Target, peptidyl-prolyl cis-trans isomerase A from Escherichia coli O157:H7: AKGDPHVLLTTSAGNIELELDKQKAPVSVQNFVDYVNSGFYNNTTFHRVIPGFMIQGGGFTEQMQQKKPNPPIKNEADNGLRNTRGTIAMARTADKDSATSQFFINVADNAFLDHGQRDFGYAVFGKVVKGMDVADKISQVPTHDVGPYQNVPSKPVVILSAKVLP

Starting nanobody binder, numbered sequentially along the chain: EVQLVESGGGLVQPGGSLRLSCAASGFTLSKFVMSWVRQAPGKGLEWIGRIRTDGSTSYNPSLKSLVTISRDNSKNTLYLQMNSLRAEDTATYYCARGSPFGFTDDFGMDIWGQGTTVTVSS

Computed backbone of the complex, before any changes:
């Protein structure tokens, strides 16, 4: 919609442009934009990628060091947006109100992540408007395990920069 | 209902050994990557190791010589054998189920047990 922010993720695998739904997910959108504007996502990676499911990033360096995030936000998964292919949502722990910086892009329709299916769900806050082919490519890269973390790209996929577009 | 229930914790003397159990219900344990994780008092979570569906294991390098993960598919039960225990191994020990379709930041685990406490003290 008009007035919804657009964010460009410049990655080592190509560019992904997002449109963020400020009306339906105002807390999640503002949280994401704050991380973008502070440069937090610069040189973080897509550290967990699973073909047929999603790509997850925004929390770890290529050395798998977790960056210290801002305090967590409330979960907006009850906003009516569904985890369909091409949507972006907040990652979290088992605590429904634990999302901070990490996000994922759905590369398939993942209805089990929606509010009320399994648990409170995962808050969708936008969608890919350009570069869904880049997201698909990232989901298919070879992976390996790094300590406790599985599905880590063998060659890091780096978010070189993230910027709100004018 | 999917559950993991740990047992076998307790007081043990330094240098001793202990085997923890994790009984799974509501799913077939051998169909998932399973992990042990611990949390010492006042500390964050520390991953111990995993056993994969094919039975292969991987361990935290700092703990590799002290621990062995196994499972008994007929009992749907995961085990953690710990040897040469030290005071710093005092912690709550959790088993957890990894899922390629689960979705958490907690090492990619979607189901956690309640934990069992191990105290290493003379």
């Amino acid at each position: 919609a008009k007035g919804d922010p657009h964010v460009l993720l410049t990655t080592s695998a190509g560019n992904i442009e997002l449109e963020l739904d400020k009306q339906k997910a105002p807390v999640s959108v503002q949280n994401f934009v704050d991380y973008v504007n502070s440069g937090f996502y610069n040189n973080t990676t897509f550290h967990r990628v699973i073909p047929g499911f999603m790509i997850q990033g925004g929390g770890f360096t290529e050395q798998m060091q977790q960056k210290k995030p801002n305090p967590p936000i409330k979960n907006e998964a009850d906003n009516g947006l569904r985890n369909t292919r091409g949507t972006i949502a907040m990652a979290r722990t088992a605590d429904k109100d634990s999302a901070t910086s990490q996000f994922f892009i759905n590369v398939a329709d993942n209805a089990f992540l929606d509010h009320g299916q399994r648990d409170f769900g995962y808050a969708v806050f936008g969608k890919v408007v350009k570069g869904m082919d880049v997201a698909d490519k990232i989901s298919q890269v070879p992976t390996h395990d790094v300590g406790p973390y599985q599905n880590v790209p063998s060659k890091p996929v780096v978010i070189l920069s993230a910027k709100v577009l004018p | 209902e999917v559950q993991l229930v740990e047992s076998g914790g307790g007081l043990v003397q330094p240098g001793g050994s202990l085997r923890l159990s994790c009984a799974a219900s509501g799913f077939t344990l051998s169909k998932f990557v399973m992990s042990w994780v611990r949390q010492a008092p006042g500390k964050g979570l520390e991953w111990i190791g995993r056993i994969r569906t094919d039975g292969s294991t991987s361990y935290n390098p700092s703990l590799k010589s002290l621990v062995t993960i196994s499972r008994d598919n007929s009992k749907n039960t995961l085990y953690l054998q710990m040897n040469s225990l030290r005071a710093e191994d005092t912690a709550t020990y959790y088993c957890a189920r990894g899922s390629p379709f689960g979705f958490t930041d907690d090492f990619g685990m979607d189901i956690w047990g309640q934990g069992t406490t191990v105290t290493v003290s003379s």

All structures and binding effects described here are predicted by computation, and none is measured.

## Mutant 1

The starting design is the first parent sequence, and p.Val33Thr/p.Asp105Gly alters its CDR1 and CDR3 loops. It has no reliable placement on the target, so the old residues' contacts are unknown. Predicted affinity for the target: maintained. The mutant is equally hard to place, leaving no contacts to interpret, and the parent sequence stays.

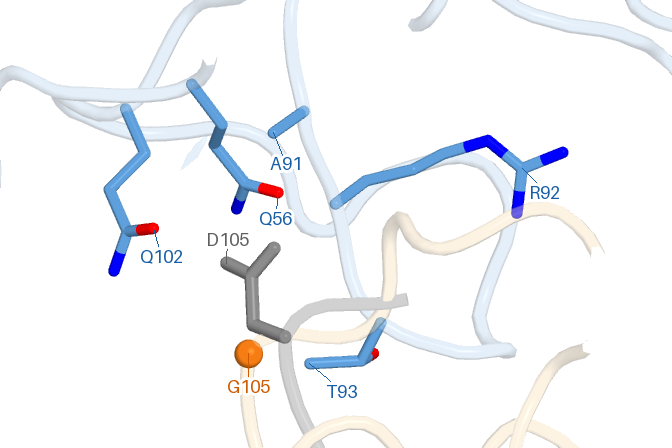
Position of p.Asp105Gly, with the old residue gray, the new one orange, and target residues including Arg92 and Thr93 blue. These views use one predicted model apiece and draw its polar contacts as dashes; the description keeps to bonds found in a majority of the models.

## Mutant 2

In CDR3, p.Gly102Asn/p.Thr104Asp puts an amide and an acid at positions with no known contacts. Introducing the pair is predicted to lower binding. No dependable model of the complex emerges to explain why, and neither mutation is kept.

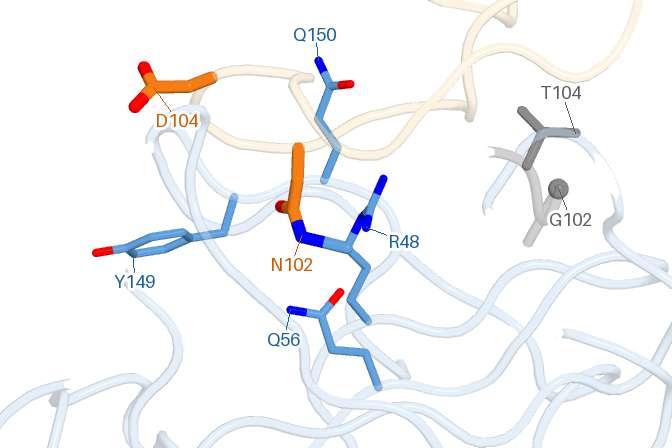
The old binder overlaid on the p.Gly102Asn/p.Thr104Asp pose, with target Arg48, Gln56, Tyr149 and Gln150.

## Mutant 3

The pair p.Val33Thr/p.Asp106Leu adds a hydroxyl to CDR1 and makes an acidic CDR3 position hydrophobic, again with the original contacts unknown. Here's the takeaway: predicted binding deteriorates. The binder's placement remains uncertain, as does the cause, and the pair is dropped.

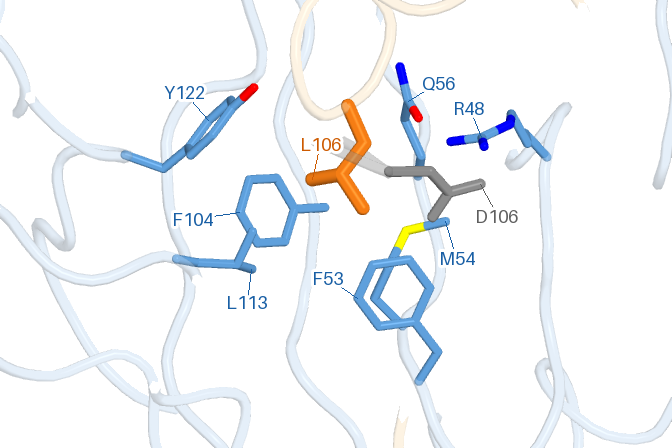
Overlay of the old binder on the new pose at p.Asp106Leu, with target Phe53, Met54 and Phe104.

## Mutant 4

The single mutation p.Gly102Pro replaces a flexible CDR3 glycine, whose partners are unknown, with a rigid ring. Predicted affinity for the target: improved. This becomes the parent sequence.

The binder now takes a well-defined position. Its Pro102 sits among target Phe53, Ala91, Phe104, Leu113 and Tyr122 and forms a backbone-to-backbone hydrogen bond with target Arg92. The ring probably fills this hydrophobic pocket while restraining the loop, which makes sense for an enzyme that acts on proline peptide bonds.

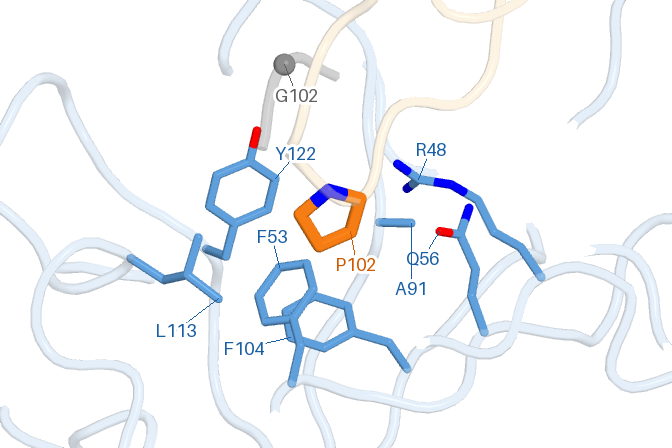
The old binder overlaid on the p.Gly102Pro pose, with target Phe53, Phe104, Leu113 and Tyr122.

## Mutant 5

Both CDR3 residues changed by p.Phe103Leu/p.Asp105Gly rest against target Thr93. Binder Phe103 also touches target Ala94, and its backbone hydrogen-bonds to target Gln56. Introducing the pair is expected to leave binding intact, and the parent sequence stays.

Leu103 keeps the contacts with target Gln56 and Thr93, while Gly105 has no lasting partner. Binder Arg50 gains packing against target Asp145, and binder Pro102 loses target Ala91. Neither old side chain seems essential here.

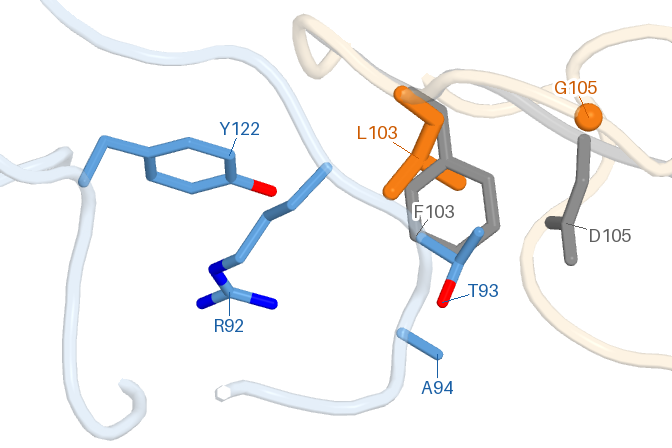
View of p.Phe103Leu/p.Asp105Gly with target Arg92, Thr93, Ala94 and Tyr122.

## Mutant 6

With p.Phe101Ile/p.Pro102Asp, the pocket proline and its CDR3 neighbor both change. Binder Phe101 lies against target Phe112, Leu113 and Arg118, with a hydrogen bond from its backbone to target Arg48. The takeaway: predicted binding deteriorates sharply, and the pair is discarded.

The binder can no longer be placed reliably. Burying an aspartate in a hydrophobic pocket is a likely cost, though Ile101 may contribute.

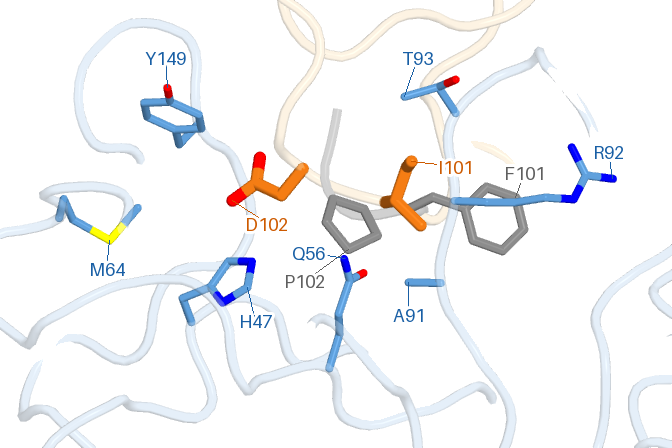
The old binder overlaid on the p.Phe101Ile/p.Pro102Asp pose, with target Gln56, Ala91, Arg92 and Thr93.

## Mutant 7

The mutation p.Asp105Leu removes the charge from a CDR3 residue that leans on target Thr93. Computed affinity for the target: maintained. The parent sequence is unchanged.

Leu105 still meets target Thr93, suggesting that this contact needs no acid. Elsewhere, binder Arg52 gains a hydrogen bond to target Gln150, while binder Arg50 loses its salt bridge to target Asp145.

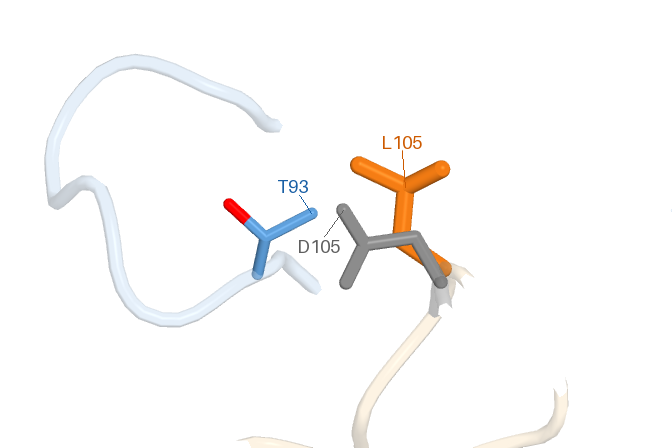
View of p.Asp105Leu with target Thr93.

## Mutant 8

The pair p.Arg50Lys/p.Phe101Asn spans two loops. In CDR2, Arg50 forms a salt bridge with target Asp145, hydrogen-bonds to the target backbone at Gly147 and Pro148, and touches target Pro148 and Gln150. In CDR3, Phe101 covers target Phe112, Leu113 and Arg118. Introducing both is predicted to leave binding intact, and neither is carried forward.

Lys50 retains the salt bridge and the bond to target Gly147. Asn101 keeps the backbone bond to target Arg48, hydrogen-bonds to target Arg118 and touches target Tyr122. These contacts may offset the lost aromatic packing.

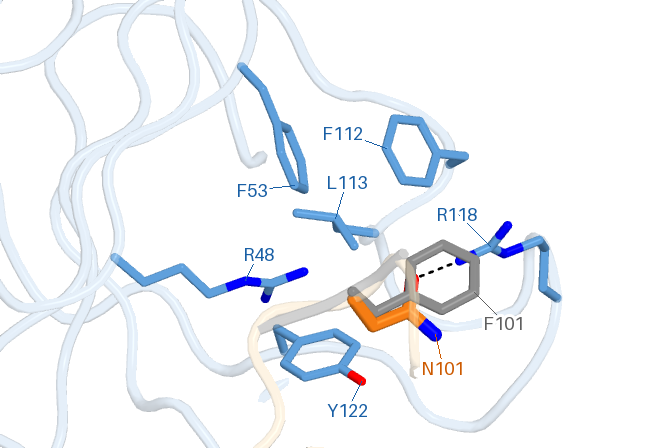
View of p.Phe101Asn with target Arg48, Phe112, Arg118 and Tyr122.

## Mutant 9

Two acids enter CDR3 with p.Pro102Glu/p.Thr104Asp. Binder Pro102 occupies the pocket, while binder Thr104 touches target Ala91, Arg92 and Gln102 and hydrogen-bonds to the target backbone at Arg92 and Thr93. Here's the takeaway: modelled binding deteriorates severely, so the parent sequence stays.

No trustworthy arrangement of the complex remains. A charge probably suits the nonpolar pocket poorly, but the two mutations cannot be separated.

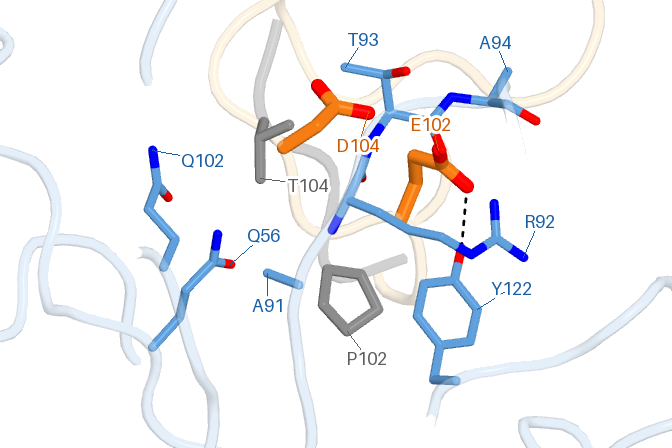
View of p.Pro102Glu/p.Thr104Asp with target Ala91, Arg92, Thr93 and Gln102.

## Mutant 10

The pair p.Phe101Gly/p.Thr104Ser removes the binder ring lying on target Phe112, Leu113 and Arg118, and trims a methyl from the residue beside target Ala91, Arg92 and Gln102. Predicted affinity for the target: worsened. Neither mutation is kept.

The new contacts are too uncertain to read. Glycine may sacrifice side-chain contacts and loosen the loop, although this mutant does not isolate its effect.

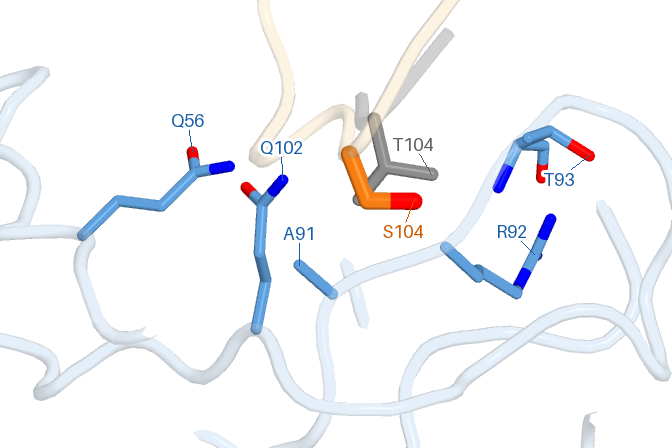
View of p.Thr104Ser with target Ala91, Arg92, Thr93 and Gln102.

## Mutant 11

The pair p.Val33Thr/p.Gly108Asp changes CDR1 Val33, which only grazes target Gln150, and CDR3 Gly108, which has no consistent partner. Introducing it is predicted to raise binding slightly, and it becomes the parent sequence.

Thr33 now rests against target Gln150 and Asp108 against target Tyr149, while binder Arg50 adds packing with target Asp145. Closer coverage of this stretch may explain the small gain, which could come from either mutation.

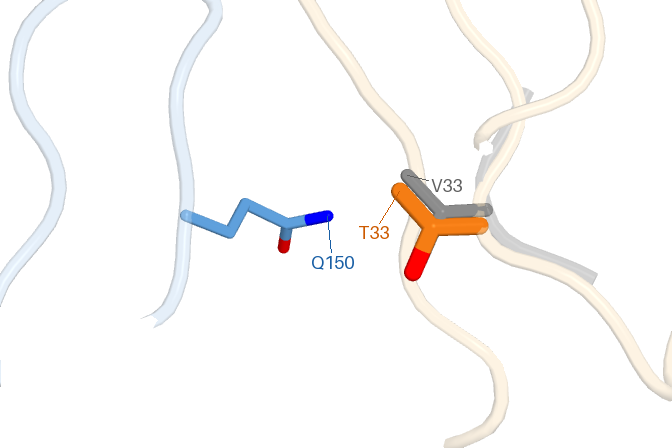
View of p.Val33Thr with target Gln150.

## Mutant 12

In p.Pro102Met/p.Phe107Val, both CDR3 positions stay hydrophobic. Binder Pro102 fills the pocket, now also touching target Met54, and binder Phe107 lies against target Pro148 and Tyr149. The takeaway: predicted binding deteriorates greatly, and the pair is dropped.

The binder loses its defined placement. Hydrophobicity alone seems insufficient, with shape likely to matter at one or both positions.

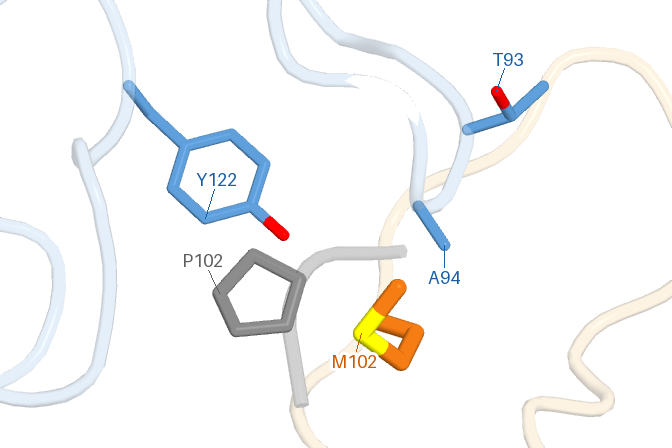
Overlay of the old binder on the new pose at p.Pro102Met, with target Thr93, Ala94 and Tyr122.

## Mutant 13

On its own, p.Phe103Leu replaces the CDR3 ring that touches target Thr93 and Ala94. Computed affinity for the target: maintained. The parent sequence stays.

Leu103 gives up that packing but keeps its backbone hydrogen bond to target Gln56, so the ring's contacts appear to add little.

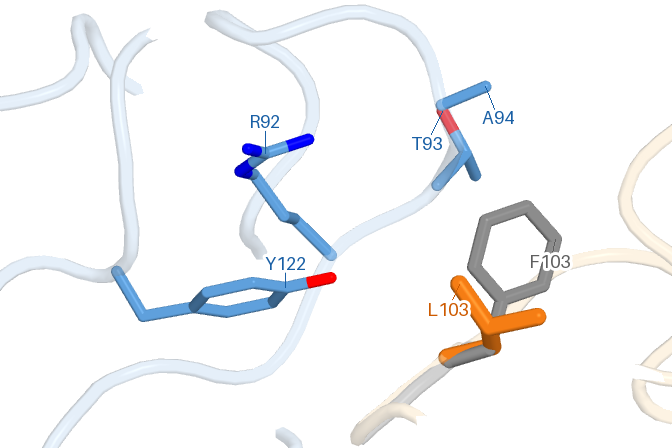
View of p.Phe103Leu with target Arg92, Thr93, Ala94 and Tyr122.

## Mutant 14

The pair p.Pro102Val/p.Phe103Tyr puts a branched side chain at the binder's pocket position and adds a hydroxyl to the ring beside target Thr93 and Ala94. Introducing it is expected to lower binding steeply, and it is not kept.

The complex is again poorly defined. Valine is close to proline in size but lacks its backbone-closing ring, a plausible cause, though Tyr103 could share responsibility.

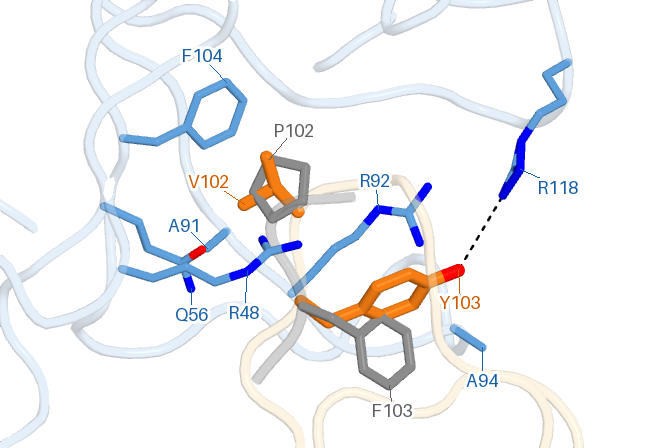
View of p.Pro102Val/p.Phe103Tyr with target Gln56, Arg92, Ala94 and Phe104.

## Mutant 15

The pair p.Ser58Asn/p.Thr104Ser alters CDR2 Ser58, which brushes target Asp145, and CDR3 Thr104, which contacts target Ala91, Arg92 and Gln102. Here's the takeaway: predicted binding holds steady, and the parent sequence remains.

Asn58 only skims target Asp145 and Gly147, and binder Arg50 loses its packing against that aspartate. Ser104 lets go of target Ala91 but keeps the other two contacts and the backbone bond to target Arg92. The threonine methyl looks dispensable.

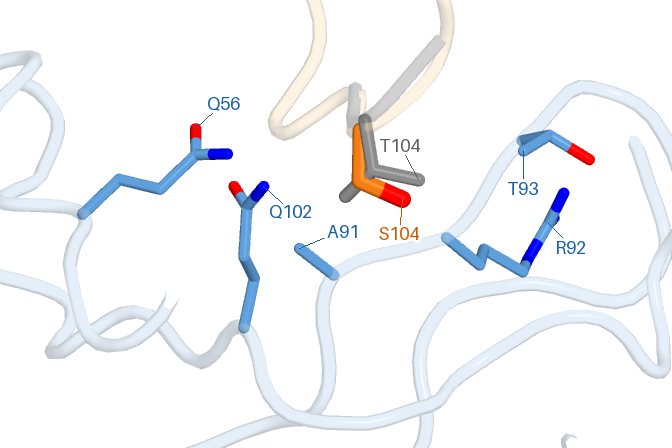
View of p.Thr104Ser with target Gln56, Ala91, Arg92 and Gln102.

## Mutant 16

In CDR3, p.Phe103Asp/p.Thr104Ser exchanges the ring on target Thr93 and Ala94 for an acid and trims the threonine against target Ala91, Arg92 and Gln102. Predicted affinity for the target: greatly improved. This is the new parent sequence.

Asp103 keeps only its backbone bond to target Gln56. Ser104 retains its packing and backbone bond with target Arg92 and adds a hydrogen bond to the backbone of target Thr93. Binder Phe101 loses target Leu113.

These contacts do not explain so large a gain. Ser104 brings no evident benefit in mutant 15, which points to Asp103 or the combination, but Asp103 is not tested alone.

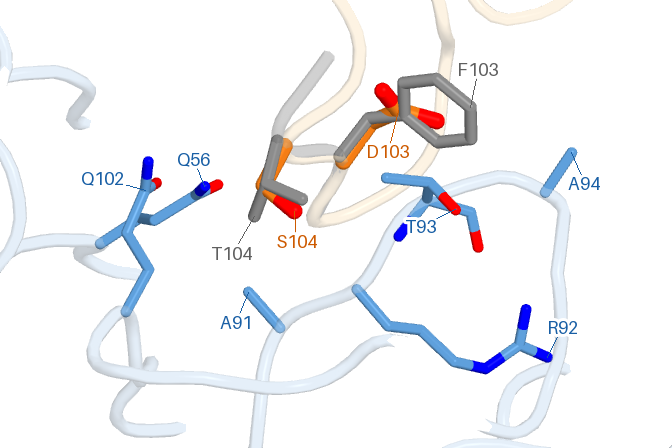
View of p.Phe103Asp/p.Thr104Ser with target Gln56, Arg92, Thr93 and Ala94.

## Mutant 17

The mutation p.Asp105Gln lengthens and neutralizes a CDR3 residue that touches target Thr93 and now hydrogen-bonds to the backbone of target Ala94. Introducing it is predicted to lower binding, so Asp105 stays.

Gln105 keeps the packing but loses the hydrogen bond. Binder Ser104 also loses its bond to target Thr93, and binder Arg50 its packing with target Asp145. New contacts, binder Phe101 on target Tyr122 and a salt bridge from binder Asp108 to target Arg48, apparently do not compensate. Glycine and leucine may be tolerated in mutants 5 and 7 because their parent sequence has no bond to target Ala94 to lose.

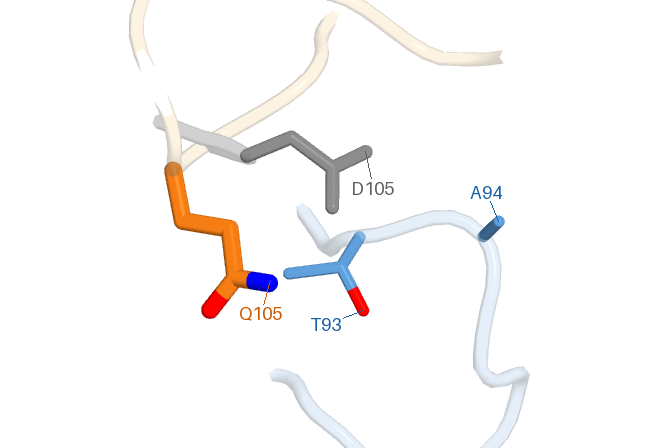
View of p.Asp105Gln with target Thr93 and Ala94.

## Mutant 18

With p.Pro102Leu/p.Ser104Met, larger hydrophobic residues replace the binder's pocket proline and the serine bonded to target Arg92 and Thr93. The takeaway: modelled binding deteriorates sharply, and the pair is discarded.

The binder has no dependable placement. Crowding at either site or loss of proline's rigidity could be responsible.

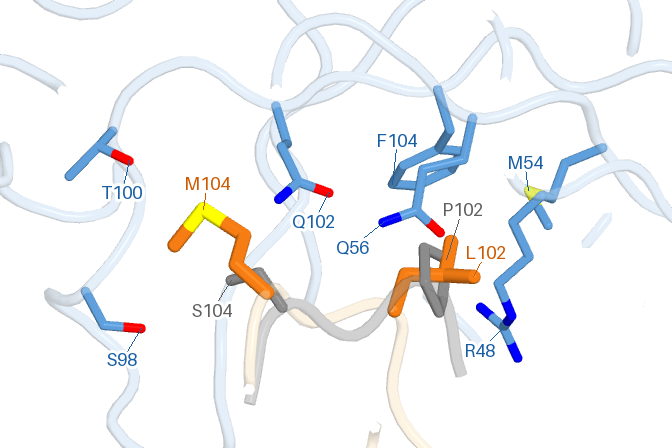
View of p.Pro102Leu/p.Ser104Met with target Met54, Gln56, Gln102 and Phe104.

## Mutant 19

The mutation p.Ser104Gln puts a longer polar side chain where CDR3 hydrogen-bonds to the target backbone at Arg92 and Thr93. Predicted affinity for the target: worsened. Ser104 is retained.

Gln104 still holds target Arg92 but trades the bond to target Thr93 for bonds to target Thr100 and the backbone of target Ser98. Binder Asp103 gains a hydrogen bond to target Tyr122. However, binder Pro102 loses both its contact with target Phe53 and its backbone bond to target Arg92, suggesting that the longer side chain partly unseats the proline.

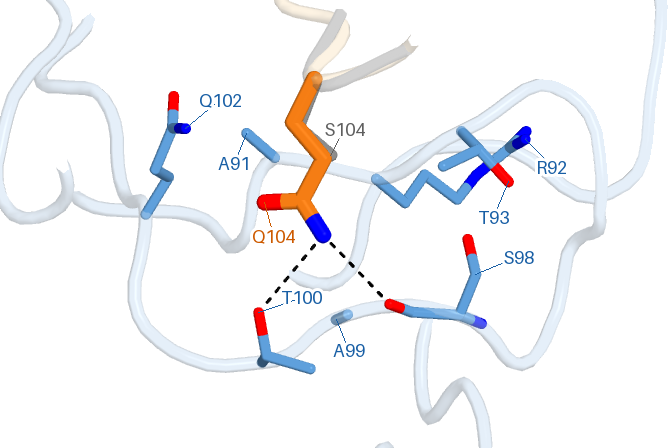
View of p.Ser104Gln with target Arg92, Thr93, Ser98 and Thr100.

## Overall design and target preferences

The best design is mutant 16, which carries p.Val33Thr/p.Gly102Pro/p.Phe103Asp/p.Thr104Ser/p.Gly108Asp and is predicted to bind far better than the start, with a well-defined interface.

Its sequence: EVQLVESGGGLVQPGGSLRLSCAASGFTLSKFTMSWVRQAPGKGLEWIGRIRTDGSTSYNPSLKSLVTISRDNSKNTLYLQMNSLRAEDTATYYCARGSPFPDSDDFDMDIWGQGTTVTVSS

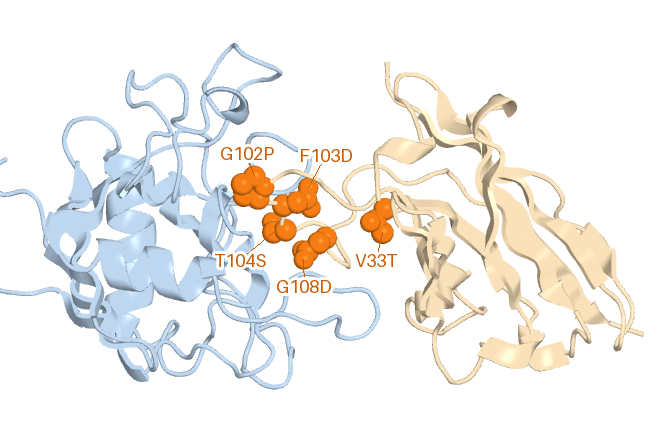
The whole final complex, with the target pale blue, the binder pale orange and side chains that differ from the start as orange spheres.

Above all, the predictions favor proline at binder position 102, seated among target Phe53, Met54, Phe104, Leu113 and Tyr122. Around it, the CDR3 backbone hydrogen-bonds to target Arg48, Gln56 and Arg92. The favored neighbors are Asp103 together with a small Ser104, followed by Asp105 to reach the backbone of target Ala94. Binder position 101 seems to want a side chain that engages target Arg118, whether phenylalanine or, alongside Lys50, asparagine.

At a second patch, the models favor positive charge facing target Asp145, supplied by binder Arg50 and Arg52. The aromatic rings of framework Trp47 and CDR3 Phe107 cover target Gly147 to Tyr149, although neither is tested alone, and binder Thr33 and Asp108 together add a slight predicted benefit.

The predictions argue against replacing binder Pro102, since every mutant that does so fares far worse, albeit always with a second mutation. They also disfavor glutamine at binder position 104 or 105 and, less certainly, aspartate or methionine at 104 and glycine at 101. Extra hydrogen bonds appear to be a poor trade if they disturb the proline.